Engineer: The target is a bacterial YopX protein domain-containing protein, with this sequence: MNSFKQWFRLINNQKPVGFLKILDDNTQLFSKDNYAWSTQKITYEKAFHWSGIVDRNNYPLFENDIIALRLTSQPNPKKQYMIIFDETLQQFFLNDLNSDERLTLFAGKLPIINKQEITFIGVSI

The starting minibinder is: MNVIDELFVTLEKARRDGKLGNFRRVERLLERFVRENDGKLTEDDRAVIRSMFAQLEKVLKGKASPIEKEVAIRRIEVYLNAWKARQ

Co-folded model of the target and the binder:
């Protein structure tokens, strides 16, 4: 697999329509399923960046994804968050859906939440 | 006990009881870590550490949720383990 520098979930007409990887040489590869990749373009209106993390099933998590979080050191409740990219700080956060609570995802480049604590719920569009 | 060991012990106390005094001691110990390792810290290290101090400030002002406190603790623990591995 070629190294990539960017990975996106693609949105068109308020629906997820596929994915885009931009390789280090700027080649653009498109996929409907993150499995079969080709140069055949997918029409899209928005692209949501890969957050740098995966969920408990090893599926990549993108900007605007909604996840359920259950920290092993915080037994209840299971809380839901949206993955947000902060353009000013150039960092990803988890924003609580119902408050101003905001969680950092990384110490430098290292994730601080275990993938086993993360369940994918859906994409906010 | 060296500063890193004291940090791990104090972080665990802060996790268990949530009391601001333990977070305040974490802040002081992190300052000591920076002083003791000044010649070894990269700019990347300094950026991560500045972010840790900012999060600790939110905790010490009473503005952090229990989950935000736990994430703040984990961030420091993950960093310290990685830093030790690089030594």
């Amino acid at each position: 697999m070629n190294s990539f520098k960017q990975w996106f979930r693609l949105i068109n007409n308020q629906k997820p329509v596929g994915f885009l990887k931009i390789l280090d040489d700027n080649t653009q590869l498109f996929s409907k399923d993150n499995y079969a990749w080709s140069t055949q373009k997918i029409t899209y209106e928005k692209a949501f960046h890969w957050s740098g993390i995966v969920d408990r099933n090893n599926y990549p998590l993108f900007e605007n994804d909604i996840i359920a979080l259950r920290l092993t050191s915080q037994p209840n409740p299971k809380k839901q968050y949206m993955i947000i990219f902060d353009e000013t700080l150039q960092q990803f956060f988890l924003n609580d859906l119902n408050s101003d609570e905001r969680l950092t995802l990384f110490a430098g480049k290292l994730p601080i939440i275990n993938k086993q604590e993360i369940t994918f719920i859906g994409v906010s569009i | 006990m060296n500063v890193i060991d004291e940090l791990f012990v104090t972080l665990e106390k802060a996790r268990r009881d949530g009391k601001l005094g333990n977070f305040r001691r974490v802040e002081r110990l992190l300052e000591r870590f920076v002083r003791e390792n000044d010649g070894k810290l990269t700019e990347d290290d300094r950026a991560v550490i500045r972010s840790m101090f900012a999060q600790l400030e939110k905790v010490l002002k009473g503005k952090a949720s229990p989950i935000e406190k736990e994430v703040a603790i984990r961030r420091i623990e993950v960093y310290l383990n990685a830093w030790k591995a690089r030594q």

Analyst: All structures and binding effects discussed here are predicted by computation, not measured in a laboratory.

Engineer: What does S51M do, in the binder's third helix?

Analyst: Computed binding is essentially unchanged. Ser51 has no consistent contact with the target, while the longer methionine reaches the target's Phe93. That nonpolar contact brings no clear gain, so the starting design stays.

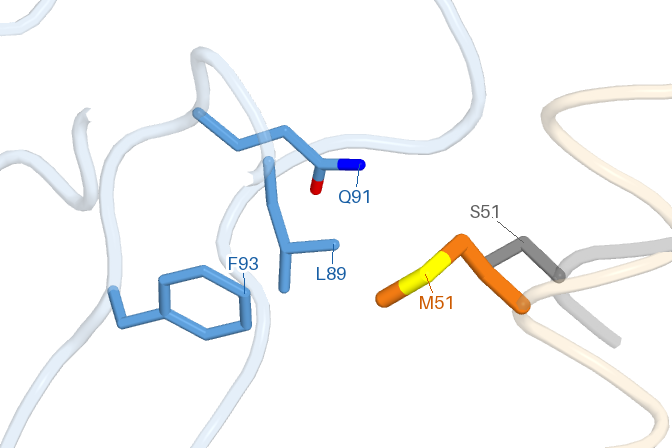
S51M with target Leu89, Gln91 and Phe93, showing the old side chain in gray, the new one in orange and the target's residues in blue. The close-ups each come from a single predicted structure, whose polar contacts are dashed; the text goes by what most predictions agree on, which may be fewer bonds.

Engineer: How about V48N in the third helix, with E70D in the fourth?

Analyst: The predicted effect is negative. Position 48 only grazes the target's Ala107 and Gly108 either way. The shorter Asp70 keeps the hydrogen bond to target Ser73 but trades contact with target Leu71 for Gln74. Binder Gln55 gains a hydrogen bond to target Thr104, while binder Arg75 loses one to the backbone of target Phe106. I can't assign the decline to either edit alone.

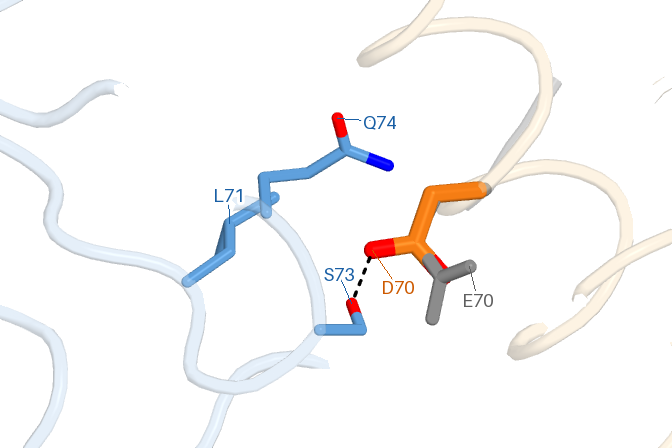
E70D with target Leu71, Ser73 and Gln74.

Engineer: And E68D by itself, in the fourth helix?

Analyst: Computed binding goes down sharply. Glu68 lies against the target's Glu101 and Leu103 and hydrogen-bonds to the backbone of target Arg102, despite sharing Glu101's negative charge. Aspartate, one carbon shorter, loses those contacts but remains near the like charge. It seems to keep the repulsion without the reach that compensates for it.

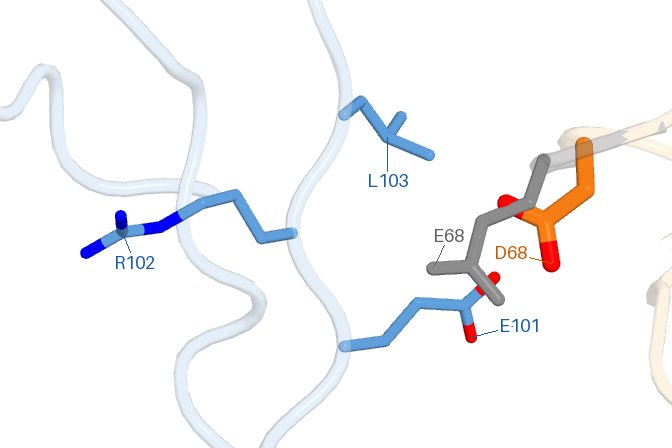
E68D with target Glu101, Arg102 and Leu103.

Engineer: What happens with E70A and R74Y, both on that helix?

Analyst: This mutant is far inferior by the score, and it cannot be placed reliably on the target. Binder Glu70 normally bonds to target Ser73, while binder Arg74 bonds to the backbone of target Ile112 and forms a salt bridge with target Glu117. Alanine has no polar side chain and tyrosine no positive charge, which may explain the result, but the new contacts are unknown.

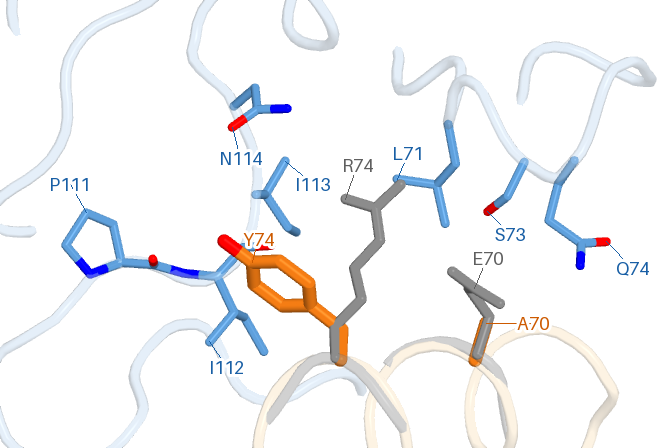
R74Y and E70A laid onto the earlier design's pose, with target Leu71, Ser73, Gln74 and Pro111 through Asn114.

Engineer: Suppose the edits are E68W and R74F.

Analyst: The calculation strongly disfavors them, again without a trustworthy binding position. Bulky rings replace the flexible side chains that bond to the target's backbone at Arg102 and Ile112, and phenylalanine cannot form the salt bridge. Lost polar pairing or crowding could be responsible, at either position.

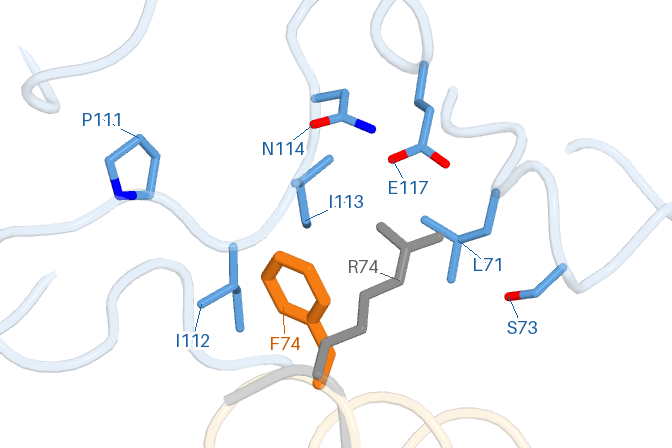
R74F laid onto the earlier design's pose, with target Leu71, Ser73, Pro111 through Asn114, and Glu117.

Engineer: What about S65N, in the loop before the fourth helix, with E68N?

Analyst: Computed binding goes down. Asn65 keeps serine's hydrogen bond to target Glu101 but fits against it less closely. Asn68 removes the like charge and also bonds to Glu101, yet misses the target's Leu103 and Arg102 backbone. Neutrality may not be enough when the side chain is short, though the edit at 65 could contribute too.

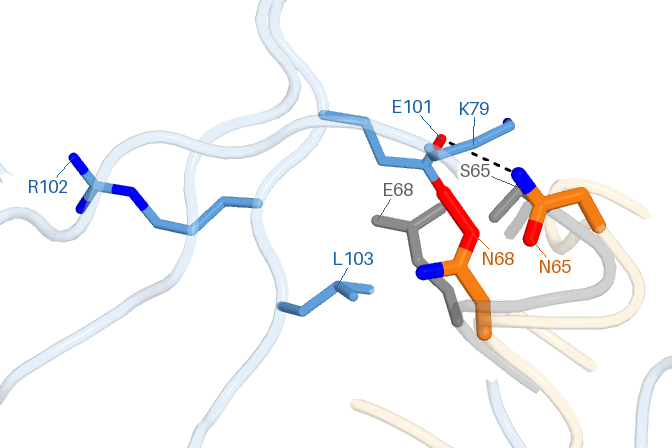
E68N and S65N with target Lys79, Glu101, Arg102 and Leu103.

Engineer: How does E68R fare with A82S, near the end of the fourth helix?

Analyst: The predicted effect is strongly negative. Arg68 keeps the bond to the target's Arg102 backbone, but forms no salt bridge with Glu101 and no longer rests against it or Leu103. Binder Val71 also loses target Leu103. Position 82 just brushes target Leu110 before and after. A poor fit of arginine is plausible, but the pair doesn't isolate it.

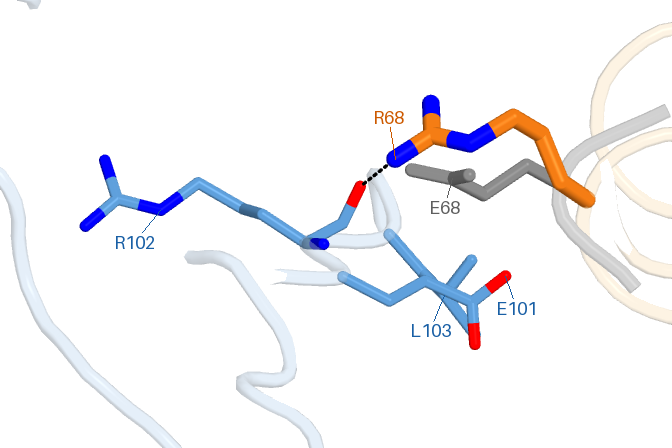
E68R with target Glu101, Arg102 and Leu103.

Engineer: And S65T with E68Q?

Analyst: Computed binding goes up, making this the best design so far, and both edits carry forward. Thr65 preserves serine's hydrogen bond and close fit with target Glu101. Gln68 gives up target Leu103 but keeps Glu101 and the bond to the Arg102 backbone. Binder Val71 now also reaches target Thr104, and binder Arg74 settles against target Ile112. Glutamine offers glutamate's length without its charge, a likely advantage here, although threonine may share the credit.

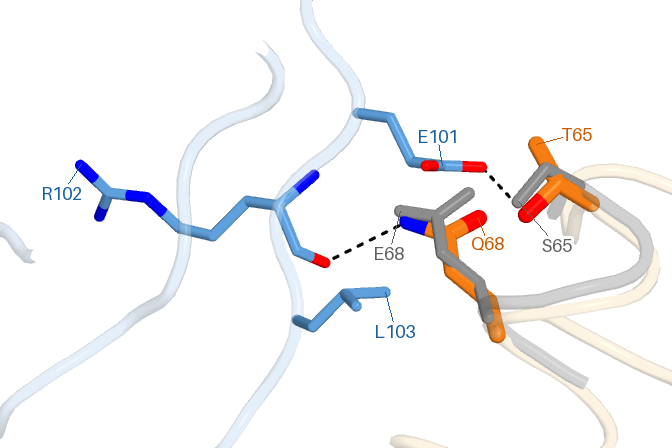
E68Q and S65T with target Glu101, Arg102 and Leu103.

Engineer: From that design, what do P66A and E70G do at the start of the fourth helix?

Analyst: The mutant is inferior by the score. Pro66 lightly touches target Gln74, and Glu70 contacts that residue while bonding to target Ser73. Neither replacement keeps a lasting contact, and binder Val71 loses target Thr104. Glycine may also loosen the helix.

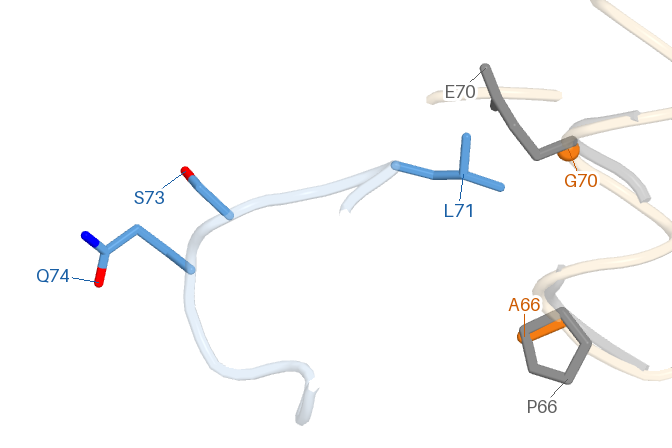
E70G and P66A with target Leu71, Ser73 and Gln74.

Engineer: What about I67T and V71T, a helical turn apart?

Analyst: The calculation favors them, and both join the best design so far. Thr67 loses isoleucine's contact with target Lys79, keeps Leu103 and adds a hydrogen bond to target Gln74. Thr71 stays against the target's Leu103 and Ile112 but lets go of Thr104. Threonine's methyl and hydroxyl groups may suit this partly polar surface, though neither edit is tested alone.

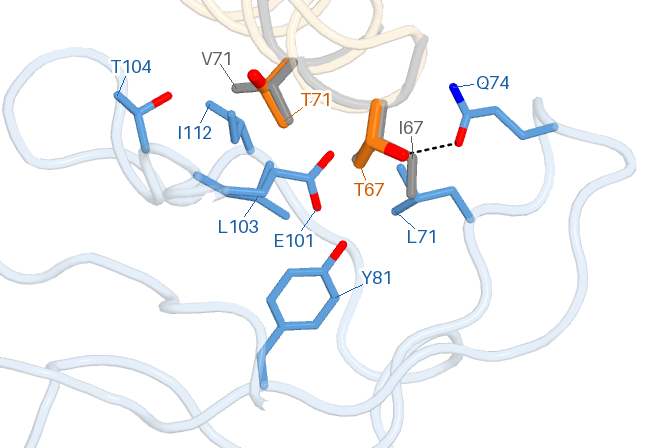
I67T and V71T with target Leu71, Gln74, Tyr81, Glu101, Leu103, Thr104 and Ile112.

Engineer: What does R75V do, midway along that helix?

Analyst: The predicted effect is positive, so Val75 enters the best design so far. Arginine lies against the target's Thr104, Ala107 and Ile112 and bonds to the backbone of target Phe106. Valine forfeits that bond but keeps the other contacts. I infer that this largely nonpolar patch suits a compact side chain better than a long, charged one.

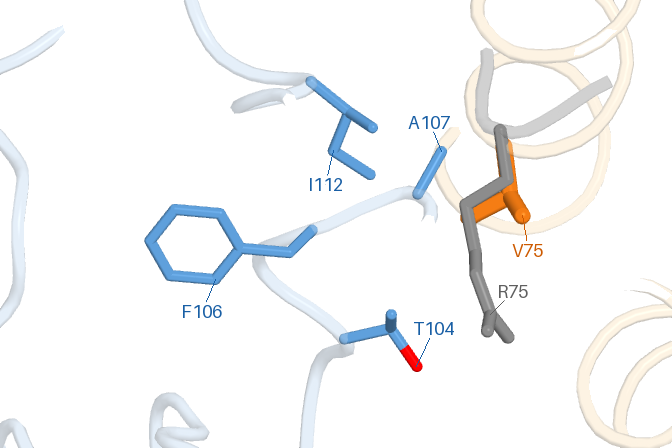
R75V with target Thr104, Phe106, Ala107 and Ile112.

Engineer: Now T65R together with A82T?

Analyst: Computed binding drops a long way. Arg65 still touches target Glu101 but loses threonine's hydrogen bond and brings its positive charge near target Lys79. Thr82 meets target Leu110 more fully than alanine does, and binder Gln68 gains contacts, without offsetting the loss. The missing bond and repulsion are plausible causes, though Thr82 is not ruled out.

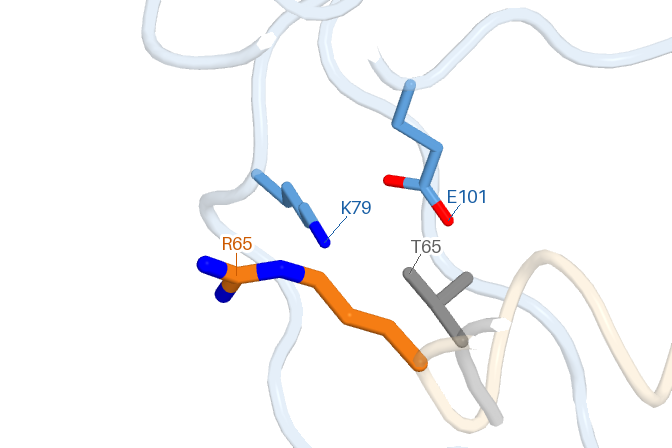
T65R with target Lys79 and Glu101.

Engineer: How do E70D and T71I compare, side by side in the fourth helix?

Analyst: They are about level by the score, so neither is kept. Asp70 retains the bond to target Ser73 but loses target Leu71. Ile71 spreads across the target's Leu103, Thr104, Ile112 and Ile113, whereas threonine in the best design so far engages only Ile112. A gain and a loss may cancel, or both edits may matter little.

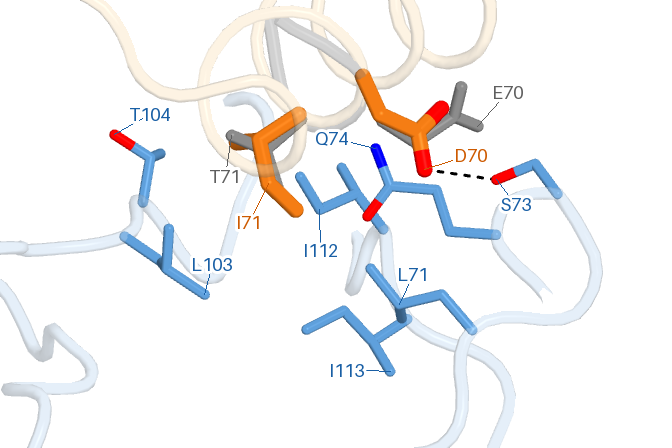
T71I and E70D with target Leu71, Ser73, Gln74, Leu103, Thr104, Ile112 and Ile113.

Engineer: And P66Y alone, where that helix begins?

Analyst: The predicted effect is neutral, and proline stays. In the best design so far, the backbone of Pro66 hydrogen-bonds to target Gln74. Tyrosine rests against Gln74 instead, apparently an even exchange.

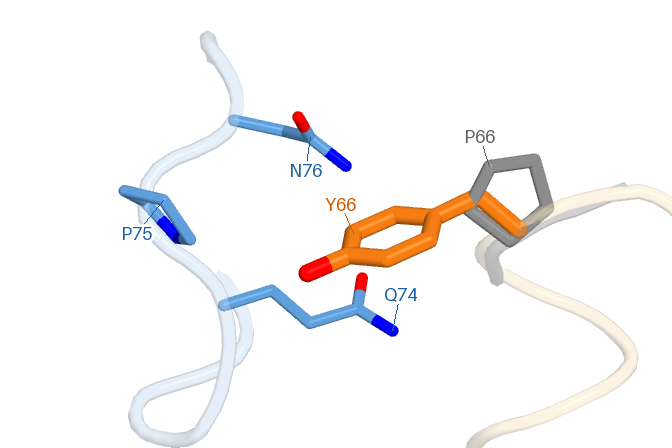
P66Y with target Gln74, Pro75 and Asn76.

Engineer: Back on the third helix, what about Q55R?

Analyst: It is disfavored by the calculation. Gln55 hydrogen-bonds to target Thr104. Arginine keeps such a bond and presses closer, while binder Val75 loses its own contact with Thr104. The larger side chain may be displacing a useful neighbor.

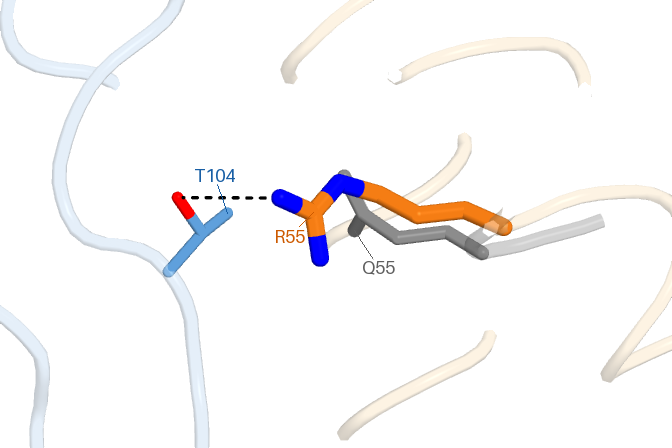
Q55R with target Thr104.

Engineer: What comes of P66G and Y79R, toward opposite ends of the fourth helix?

Analyst: This mutant is much inferior by the score. Gly66 loses the backbone bond and only skims target Gln74. Arg79 leans on target Ala107, which tyrosine hardly reaches, but binder Val75 loses target Thr104 and binder Val78 loses Ala107. Arginine may disturb the valines' fit, or glycine may make the helix too flexible.

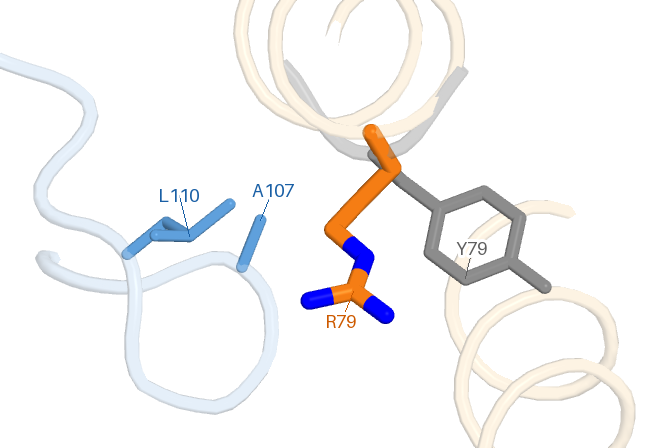
Y79R with target Ala107 and Leu110.

Engineer: What about R74K and V75I, in the middle of that helix?

Analyst: Computed binding falls. Lys74 keeps the salt bridge to target Glu117 and contact with target Ile112, but lacks arginine's bond to the Ile112 backbone. Ile75 keeps the target's Ala107 and Ile112 but loses Thr104, and binder Thr71 slips off Ile112. Charge alone may not replace arginine's branched hydrogen-bonding tip, though the extra bulk at 75 could also be responsible.

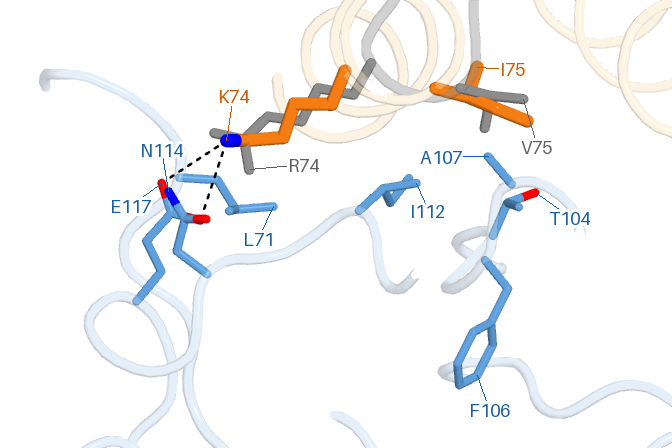
R74K and V75I with target Leu71, Thr104, Phe106, Ala107, Ile112, Asn114 and Glu117.

Engineer: And R32E in the second helix, with V59I in the third?

Analyst: The calculation has no real preference, and neither edit is kept. Neither position makes sustained contact with the target before or after, which probably explains why even a charge reversal goes unnoticed.

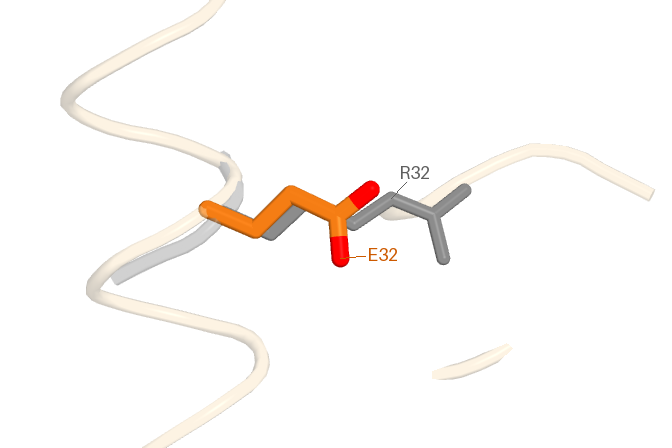
R32E, with no target residue close enough to be drawn.

Engineer: Which design is best overall?

Analyst: The one carrying S65T, I67T, E68Q, V71T and R75V. It is far superior to the start by the score, and its interface is predicted with confidence. Its sequence is: MNVIDELFVTLEKARRDGKLGNFRRVERLLERFVRENDGKLTEDDRAVIRSMFAQLEKVLKGKATPTQKETAIRVIEVYLNAWKARQ

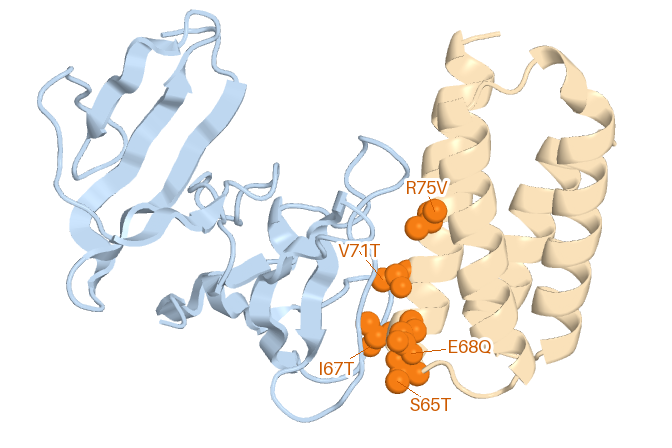
The whole final complex, with the target pale blue, the binder pale orange and side chains that differ from the start as orange spheres.

Engineer: What does this target want from a binder?

Analyst: The predictions favor an interface carried by the binder's fourth helix and the loop before it. Around target Glu101, they favor a small hydroxyl-bearing residue at binder position 65 and a neutral glutamine at 68, long enough to reach the target's Arg102 backbone. Binder Glu70 bonds to target Ser73, while binder Arg74 ties together the target's Ile112 backbone and Glu117.

Compact side chains suit the surface between and beyond these polar contacts. Binder Thr67 meets target Leu103, Thr71 meets target Ile112, and Val75 and Val78 cover the target's patch of Thr104, Ala107, Leu110 and Ile112. From the third helix, binder Gln55 bonds to target Thr104 and Val48 rests on target Ala107.

The clearest things to avoid, by these predictions, are aspartate at binder position 68 and arginine at 55. Paired edits also argue, less directly, against arginine at 65, 68 or 79, aromatic rings at 68 or 74, replacing Arg74 with lysine, and glycine at 66 or 70. Extra contact alone does not reliably raise computed binding, so a new side chain should preserve the fit of its neighbors.